This target is a nucleotidyltransferase domain protein from Acididesulfobacillus acetoxydans, possibly one domain of a longer chain. The binder is a nanobody. Every structure and every outcome here is computed, not measured, so any effect on binding is a prediction.

Target sequence: MLAFEAEIADITRQIGERFNPEQVYLFGSCAKGWAHSRSDIDLCIIMPTRDKRVLVRDMLLELNYERDVDIVVYTPEEWSKHSQDPSTFANVIRRTGVKLRG
Starting nanobody: QVQLQESGGGLVQPGGSLRLSCAASGRTSSISTMGWFRQAPGKGREFVASILRIVGLIDYTDSVKGRFTISRDNAKNTMYLQMNNLKPEDTATYYCARPDYFDEGNSASGYDHWGQGTQVTVSS

Structure prediction before any mutation:
């Protein structure tokens, strides 16, 4: 059972509706079951974009959330390359995260 | 608004040690990356070390491995660089840096916020 399951489900729904990403992973303390009352919801979004910084900004401005949310974005090409390299953050997310969509 | 301030630089003899500190203000997130870079006169900024808090990924440039140790104190929102066995080639201005957005890699161009720098001089 994931920590803050209803909040995570709701923000994932919003992301799917507004941005239609290829994949979404939950990572960090919520994914590991180590979350406490002030833990962030940490999300990894895999989708095409010409500007990851603008996309993250748009997501944080457009989504409704009460708890702090952190977002990292990989394009599908970046994800394919990095998620298989053990030295990368993408690889940690792939190994230890929970896929929420895709 | 993110602000970074380095401290702990100075003049030391070869073989000596210094501990640099980087105090950060602004939002601290689980995916924040912080890094140390250095710049000798007439050269570009060189990656030294980085730490990604959420998963404990630490990286060092090869020339400092085994001599430098990066760490964080999350309660103080402060990053440290312990520099041991200092050599004349370590002489540089040391900068701490923080991106607005996480991306893979250790390029200076991926970092958005920079401190003003602290001078480390290793006399020989």
């Amino acid at each position: 059972m994931l920590a803050f399951e209803a909040e995570i489900a709701d923000i994932t729904r919003q992301i799917g509706e507004r941005f239609n990403p290829e994949q979404v992973y939950l990572f960090g303390s919520c994914a590991k079951g180590w979350a406490h009352s002030r833990s962030d919801i940490d999300l990894c979004i895999i989708m095409p974009t010409r500007d990851k910084r603008v996309l993250v900004r748009d997501m944080l401005l457009e989504l409704n959330y009460e708890r702090d949310v952190d977002i990292v974005v990989y394009t599908p090409e970046e994800w394919s390359k990095h998620s298989q390299d053990p030295s990368t953050f993408a690889n940690v997310i792939r190994r230890t995260g929970v896929k929420l969509r895709g | 608004q993110v602000q970074l301030q380095e401290s702990g630089g100075g003049l030391v003899q070869p073989g000596g040690s210094l501990r640099l500190s980087c105090a950060a203000s602004g939002r601290t997130s689980s995916i924040s990356t912080m890094g140390w870079f250095r710049q000798a006169p007439g050269k570009g900024r060189e990656f030294v070390a980085s730490i990604l808090r959420i998963v404990g990924l630490i990286d060092y440039t090869d020339s400092v491995k085994g001599r430098f140790t990066i760490s964080r104190d999350n309660a103080k929102n402060t990053m440290y660089l312990q520099m041991n066995n200092l050599k004349p080639e370590d002489t540089a201005t040391y900068y701490c840096a923080r991106p607005d957005y996480f991306d893979e890699g250790n390029s200076a161009s991926g970092y958005d916020h920079w401190g003003q720098g602290t001078q480390v001089t290793v006399s020989s």

Residues are numbered sequentially along each chain. The site centers on target Phe89, with Phe27 and Gly28 on a nearby loop, Asp42, Asp70, Val72 and Tyr74 on strands, and Lys52, Arg53 and Val56 on a helix. In the starting model, CDR1 meets the acidic strand residues: Arg27 forms a salt bridge with Asp70, Ser30 hydrogen-bonds to Asp42 and Asp70, and Ile31 rests against Phe27 and Asp70. CDR2 covers Phe89 with Leu52, Ile54, Val55 and Leu57. In CDR3, Tyr101 and Phe102 add aromatic packing, Asp103 pairs with Lys52, Asp112 pairs with Arg53, and Glu104 hydrogen-bonds to Tyr74 and to the backbone of Phe89 and Ala90.

The first variant carries Val55 to Tyr in CDR2 and Ser109 to Glu in CDR3. Val55 lies against target Phe89 and Val92; Ser109 has no lasting contact. The variant scores above the starting design and becomes the template. Tyr55 keeps both hydrophobic contacts and adds a hydrogen bond to the backbone of Gly28, while Glu109 touches nothing. The likely reason is that Tyr offers both a ring and a polar hydroxyl, though the two changes are not separated.

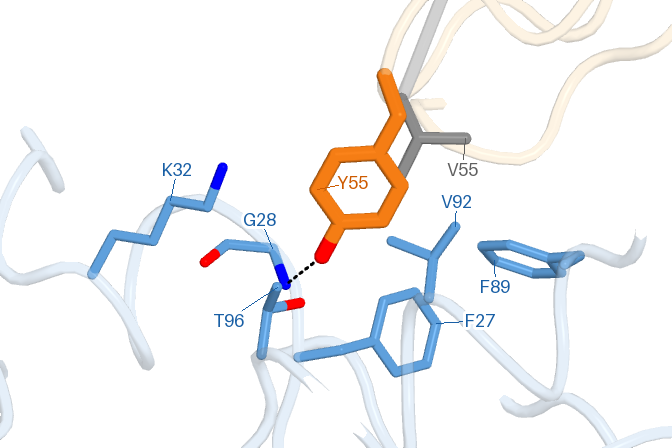
Val55 to Tyr, with the old side chain gray, the new one orange, and target residues including Phe27, Gly28, Phe89 and Val92 blue. The close-ups each come from a single predicted structure, whose polar contacts are dashed; the text follows the consensus of the predictions, so the two can differ.

Next come Ser29 to Arg and Ile31 to Leu in CDR1, Leu57 to Ser in CDR2, and Glu104 to Leu in CDR3. In the template Ser29 only grazes Asp70, Ile31 sits among Phe27, Asp70, Val72 and Phe89, Leu57 covers Phe89 and Val92, and Glu104 holds its hydrogen bonds around Tyr74, Phe89 and Ala90. This variant scores far below the template, which stays. The model finds no reliable placement, so there are no new contacts to read. Leu cannot form Glu104's hydrogen bonds, which may contribute.

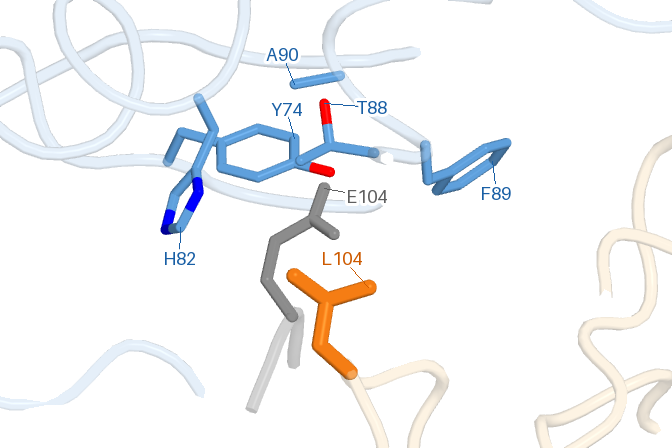
Glu104 to Leu, laid onto the earlier design's pose, near target Tyr74, His82, Thr88, Phe89 and Ala90.

Another variant pairs Phe102 to Tyr with Gly110 to Asn, both in CDR3. Phe102 packs against target Val72 and Phe89; Gly110 is clear of the target. It scores above the template and replaces it. Tyr102 keeps the same two neighbors, and Asn110 just brushes Arg53. Elsewhere Ile31 loses Phe89, Leu57 loses Val92 and Glu104 loses its packing on His82, so the contacts do not explain the gain.

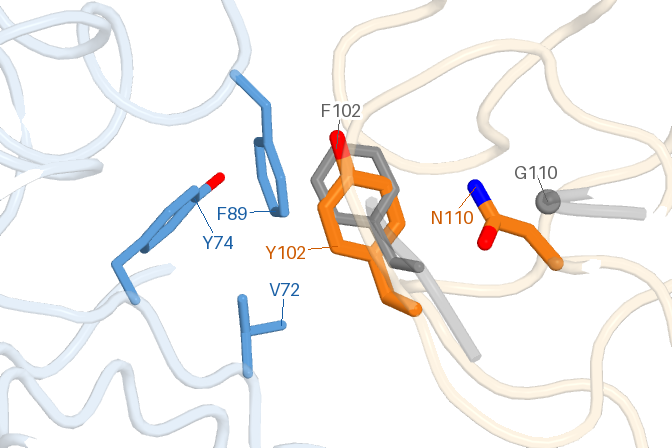
Phe102 to Tyr and Gly110 to Asn, with target Val72, Tyr74 and Phe89.

Four changes follow: Arg27 to Tyr and Ser30 to Thr in CDR1, Leu57 to Tyr in CDR2, and Tyr101 to Leu in CDR3. Arg27 now pairs with target Asp68, Ser30 bonds to Asp42 and Asp70, Leu57 covers Phe89, and Tyr101 lies on Arg53 and Val56. The variant falls far below the template, which is kept. Its pose is too uncertain to give contacts. One possibility is that Leu101 lacks the aromatic ring that lies on Arg53, but any of the four could be responsible.

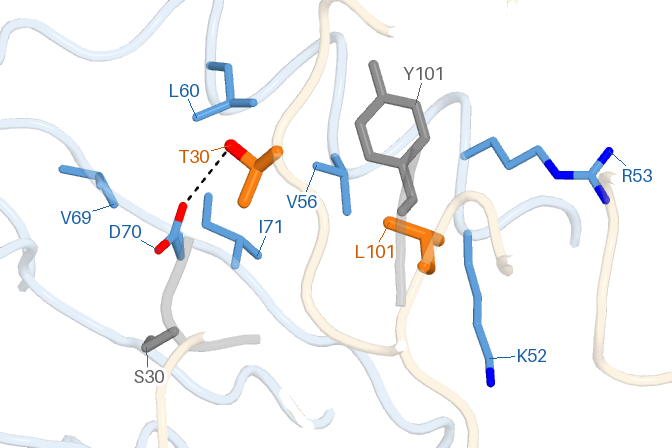
Tyr101 to Leu and Ser30 to Thr, with target residues including Arg53, Val56, Asp70 and Ile71.

Ser29 to Asn in CDR1 is then combined with Tyr101 to Phe and Gly105 to Asp in CDR3. Ser29 skims Asp40 and Asp70, Tyr101 rests on Arg53 and Val56, and Gly105 faces no target residue. The variant scores above the template, and all three changes carry forward. Asn29 now hydrogen-bonds to Asp70, Phe101 keeps both of its neighbors, and Asp105 remains free of contact. Glu104 regains His82 and the backbone of Ala90. Position 101 seems to need the ring more than the hydroxyl, but the gain belongs to the three changes jointly.

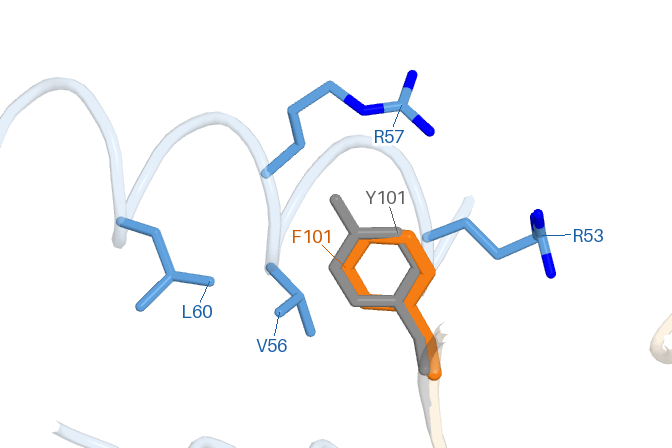
Tyr101 to Phe, with target Arg53, Val56, Arg57 and Leu60.

Arg27 to Ser and Thr28 to Ala both fall in CDR1. In the current template neither residue has a lasting contact; Arg27's earlier salt bridge is already gone. The variant scores below the template, which remains. Ser27 and Ala28 touch nothing either, so the contacts offer no explanation.

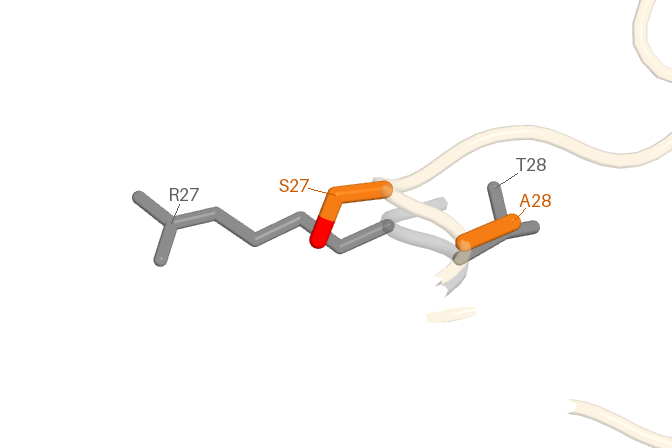
Arg27 to Ser and Thr28 to Ala, with no target residue close enough to be drawn.

The next set is Ser30 to Arg in CDR1, Tyr55 to Asn and Leu57 to Ile in CDR2, and Asp103 to Glu in CDR3. Ser30 bonds to Asp42 and Asp70, Tyr55 to the backbone of Gly28 while covering Phe89 and Val92, Leu57 covers the same pair, and Asp103 pairs with Lys52 despite nearby Glu78. The variant scores far below the template, which holds. Arg30 gains a salt bridge with Asp42 but loses Asp70, Asn55 keeps only Phe89, and Ile57 makes only glancing contacts. Glu103 still pairs with Lys52. Asn is probably too small to replace the Tyr55 ring.

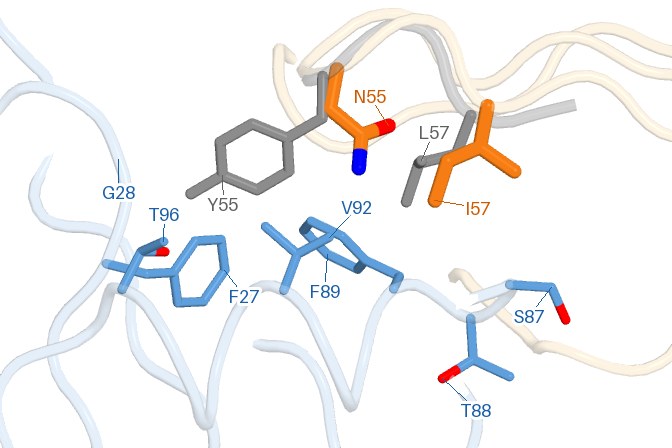
Tyr55 to Asn and Leu57 to Ile, with target residues including Gly28, Thr88, Phe89 and Val92.

Two neighboring CDR3 changes, Tyr102 to Ile and Asp103 to Tyr, come together. Tyr102 packs on Val72 and Phe89, and Asp103 forms the salt bridge with Lys52. This variant also lands far below the template, which stays in place. No trustworthy binding pose emerges. Tyr103 has no negative charge to pair with Lys52, a plausible part of the loss.

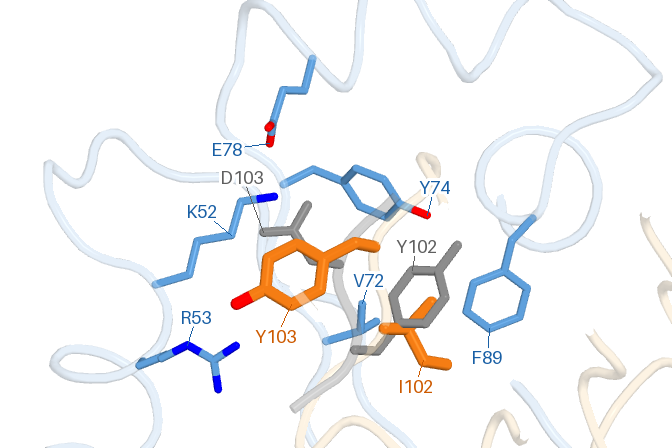
Tyr102 to Ile and Asp103 to Tyr, with target residues including Lys52, Val72, Glu78 and Phe89.

Asn29 to Thr in CDR1 is tried with Ile58 to Thr in CDR2. Asn29 hydrogen-bonds to Asp70 and lies against it, whereas Ile58 is away from the target. The variant scores level with the template, which is not replaced. Thr29 keeps the packing but not the hydrogen bond, and Thr58 makes no contact. The Asn29 bond therefore appears to add little here, unless the change at 58 offsets its loss.

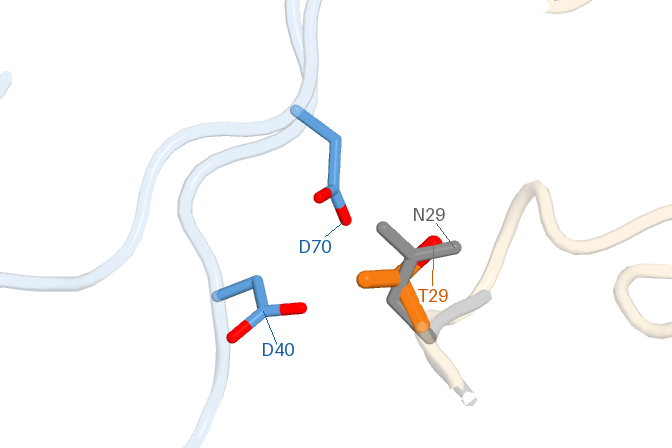
Asn29 to Thr, with target Asp40 and Asp70.

A four-change variant has Ser30 to Asp and Ile31 to Pro in CDR1, Leu57 to Gly in CDR2, and Glu104 to Pro in CDR3. The old residues supply the hydrogen bonds to Asp42 and Asp70, the packing around Phe27 and Val72, the cover over Phe89 and Val92, and the bonds to Tyr74 and the Ala90 backbone. It scores far below the template, which is retained. The prediction yields no dependable contacts. Asp30 would place a negative charge near two target aspartates, which may be one cause among several.

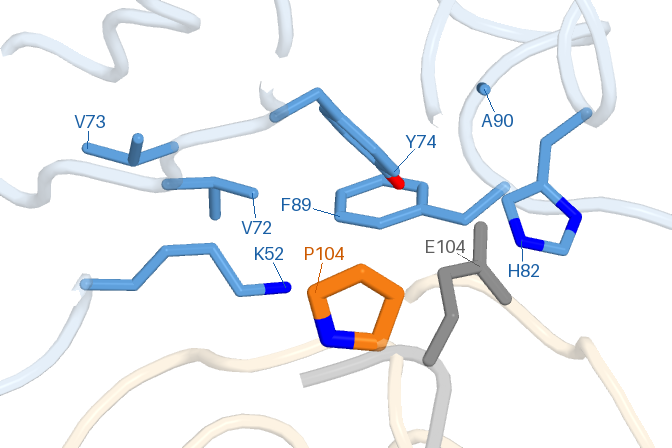
Glu104 to Pro, laid onto the earlier design's pose, with target residues including Tyr74, His82, Phe89 and Ala90.

Ile31 to Tyr in CDR1 and Ile54 to Ala in CDR2 form the next pair. Ile31 packs among Phe27, Asp70, Val72 and Phe89, and Ile54 covers Phe27 and Phe89. The variant scores far below the template, which is unchanged. Tyr31 finds Gly28 and Asp42, with a hydrogen bond to the Gly28 backbone, but loses Asp70 and Val72. Ala54 touches nothing, and Ser30 loses both its hydrogen bonds. Ala is likely too small to fill the space Ile54 occupies.

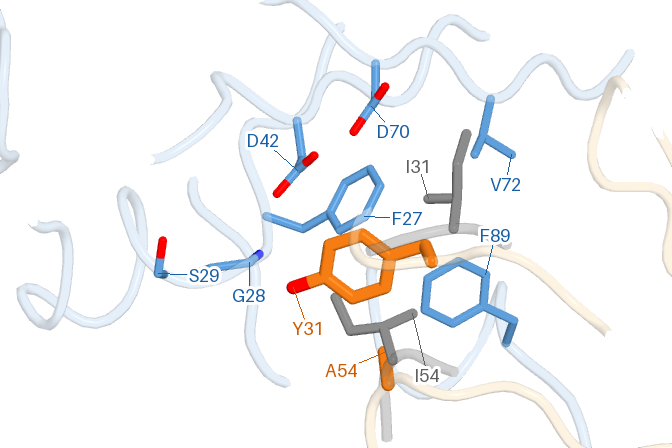
Ile31 to Tyr and Ile54 to Ala, with target residues including Phe27, Gly28, Asp70 and Phe89.

Asn29 to Ser and Thr33 to Val in CDR1 join Tyr55 to Ile in CDR2 and Asn110 to Tyr in CDR3. Asn29 bonds to Asp70, Thr33 has no target contact, Tyr55 combines its Gly28 backbone bond with packing on Phe89 and Val92, and Asn110 brushes Arg53. The variant scores far below the template, so none of these changes is kept. Ser29 only skims Asp70, Val33 touches nothing, and Tyr110 brushes Arg53 as before. Ile55 keeps its hydrophobic contacts but, having no polar group, loses the Gly28 bond; that may matter, though it is not isolated.

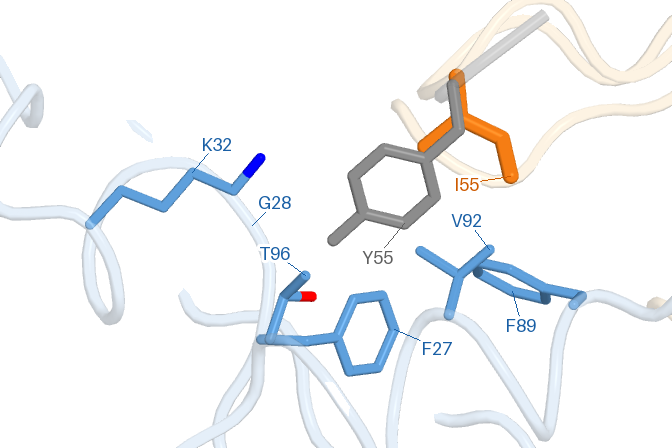
Tyr55 to Ile, with target residues including Phe27, Gly28, Phe89 and Val92.

Leu52 to Met and Tyr55 to Ser in CDR2 are combined with Phe101 to Val and Glu104 to Asp in CDR3. Leu52 covers Phe89, Tyr55 makes the contacts just described, Phe101 lies on Arg53 and Val56, and Glu104 bonds to Tyr74 and the Ala90 backbone. The variant scores far below the template, which stands. Met52 and Val101 keep their neighbors, but Ser55 retains only Phe89. Asp104 bonds to Tyr74 and His82 and loses the Ala90 backbone, perhaps because its side chain is shorter.

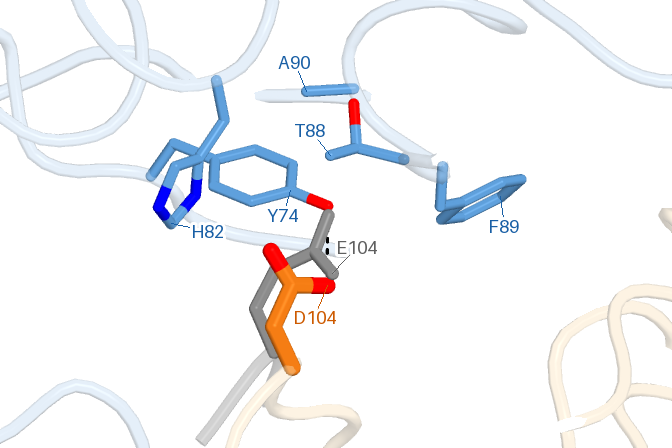
Glu104 to Asp, with target Tyr74, His82, Thr88, Phe89 and Ala90.

Leu52 to Phe in CDR2 is paired with Asn110 to Asp in CDR3. Leu52 rests on Phe89 and Asn110 brushes Arg53. The result is far below the template, which persists. The modelled complex is not settled enough to show new contacts. Phe is bulkier than Leu and may fit poorly against Phe89, but the pair does not isolate this.

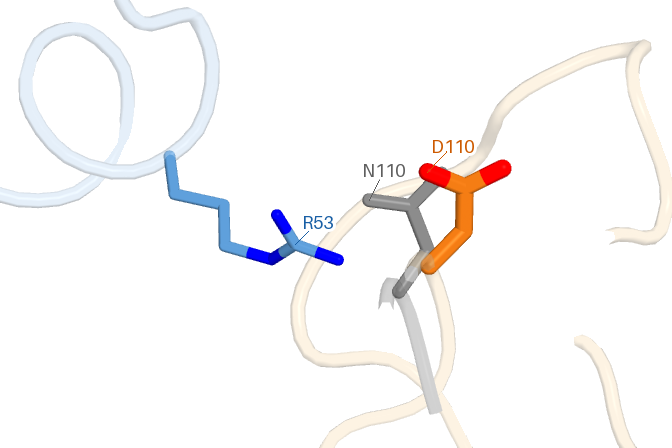
Asn110 to Asp, with target Arg53.

Asn29 to Thr and Ile58 to Thr return, now with Pro99 to Gly and Asn106 to Pro in CDR3. Asn29 bonds to Asp70; the other three residues have no lasting contact. This variant scores above the template and takes its place with all four changes. Thr29 only grazes Asp40 and Asp70, and positions 58, 99 and 106 still touch nothing. Phe101 gains Lys52, and Glu104 gains Thr88 and the Phe89 backbone. Since the first two changes alone leave the score level, the gain probably depends on one or both CDR3 changes, perhaps through the loop's shape.

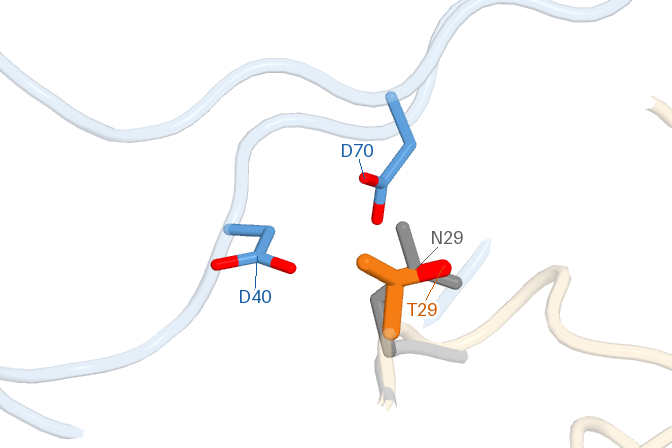
Asn29 to Thr, with target Asp40 and Asp70.

Two Trp changes in CDR3 follow, Phe101 to Trp and Asp103 to Trp. Phe101 packs on Lys52, Arg53 and Val56, and Asp103 pairs with Lys52. The variant scores far below the template, which stays. Trp101 moves to Leu60, Asp70 and Ile71, while Trp103 takes over Phe101's old neighbors. Asn110 gains a hydrogen bond to Arg53, but Glu104 loses Thr88 and its bonds to the Phe89 and Ala90 backbone. Uncharged Trp103 cannot replace the salt bridge, a likely part of the drop.

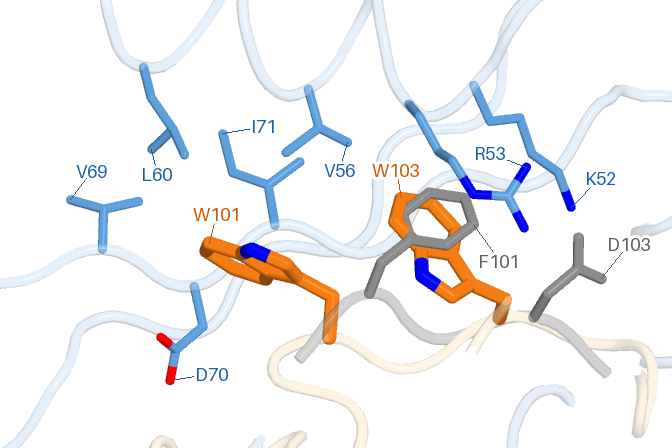
Phe101 to Trp and Asp103 to Trp, with target residues including Lys52, Arg53, Val56 and Asp70.

Ile31 to Pro in CDR1, Leu52 to Val and Leu57 to Val in CDR2, and Glu109 to Arg in CDR3 make up another variant. Ile31 packs on Phe27, Asp70 and Val72, Leu52 on Phe89, and Leu57 on Phe89 and Val92; Glu109 now hydrogen-bonds through its own backbone to Arg53. The variant scores far below the template. Pro31 touches nothing, Val52 keeps Phe89, Val57 loses Val92, and Arg109 only brushes Arg53. Ser30 loses its bond to Asp70, and Glu104 loses Thr88 and the Phe89 backbone. Arg109 sets like charges side by side, which may add to the loss.

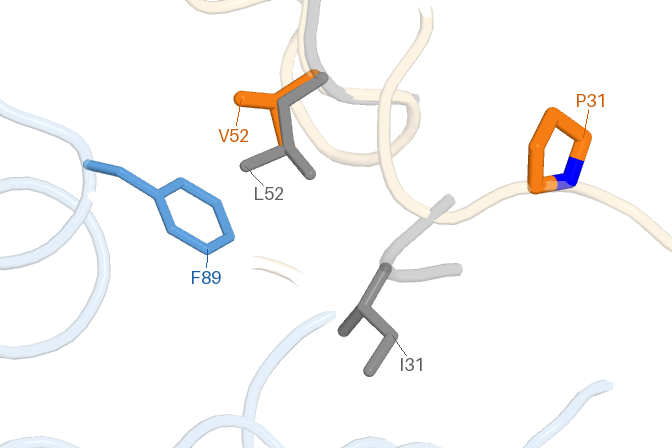
Ile31 to Pro and Leu52 to Val, with the old binder laid onto the new pose and target Phe89 drawn.

The best design overall is therefore the template that gained Thr29, Thr58, Gly99 and Pro106. It scores far above the starting design, and its modelled interface is confident, though whether it binds is unknown.

Final nanobody: QVQLQESGGGLVQPGGSLRLSCAASGRTTSISTMGWFRQAPGKGREFVASILRIYGLTDYTDSVKGRFTISRDNAKNTMYLQMNNLKPEDTATYYCARGDFYDEDPSAENYDHWGQGTQVTVSS

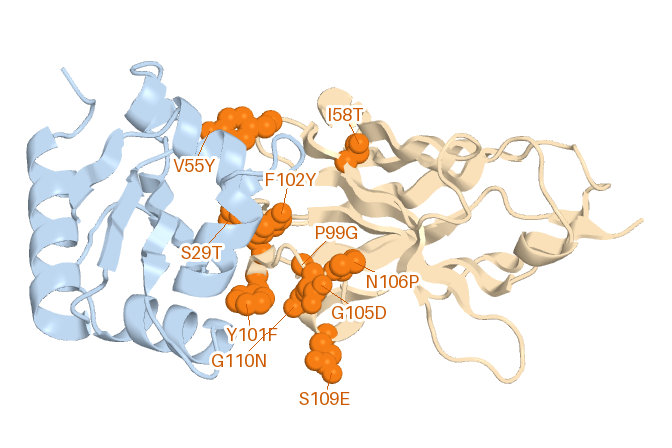
The whole final complex, with the target pale blue, the binder pale orange, and side chains that differ from the start shown as orange spheres.

The predictions favor a binder that surrounds target Phe89 with well-sized hydrophobic side chains: Ile31, Leu52, Ile54 and Leu57. Every replacement tried at these positions, whether smaller, larger or merely reshaped, belongs to a variant that scores far lower, though always alongside other changes. Position 55 favors Tyr, which covers Phe89 and Val92 and bonds to the Gly28 backbone; Asn, Ile and Ser all lose that bond. Position 102 suits Phe or Tyr, and position 101 suits the same two rings, while the larger Trp shifts away.

Polar positions need matching partners. Ser30 serves Asp42 and Asp70, and an acidic residue there is a poor prospect. Asp103 pairs with Lys52; Glu can keep that pairing, but its variant still scores far lower. Glu104 bonds to Tyr74 and the nearby backbone, and Leu, Pro and Asp all appear in much weaker variants. Asp112 pairs with Arg53 and is never changed. Position 29 is more forgiving, since Thr can stand in for Asn. Residues without contacts still deserve care: changing 27 and 28 together lowers the score, while changes at 99 and 106 accompany a gain, and the contacts fully explain neither.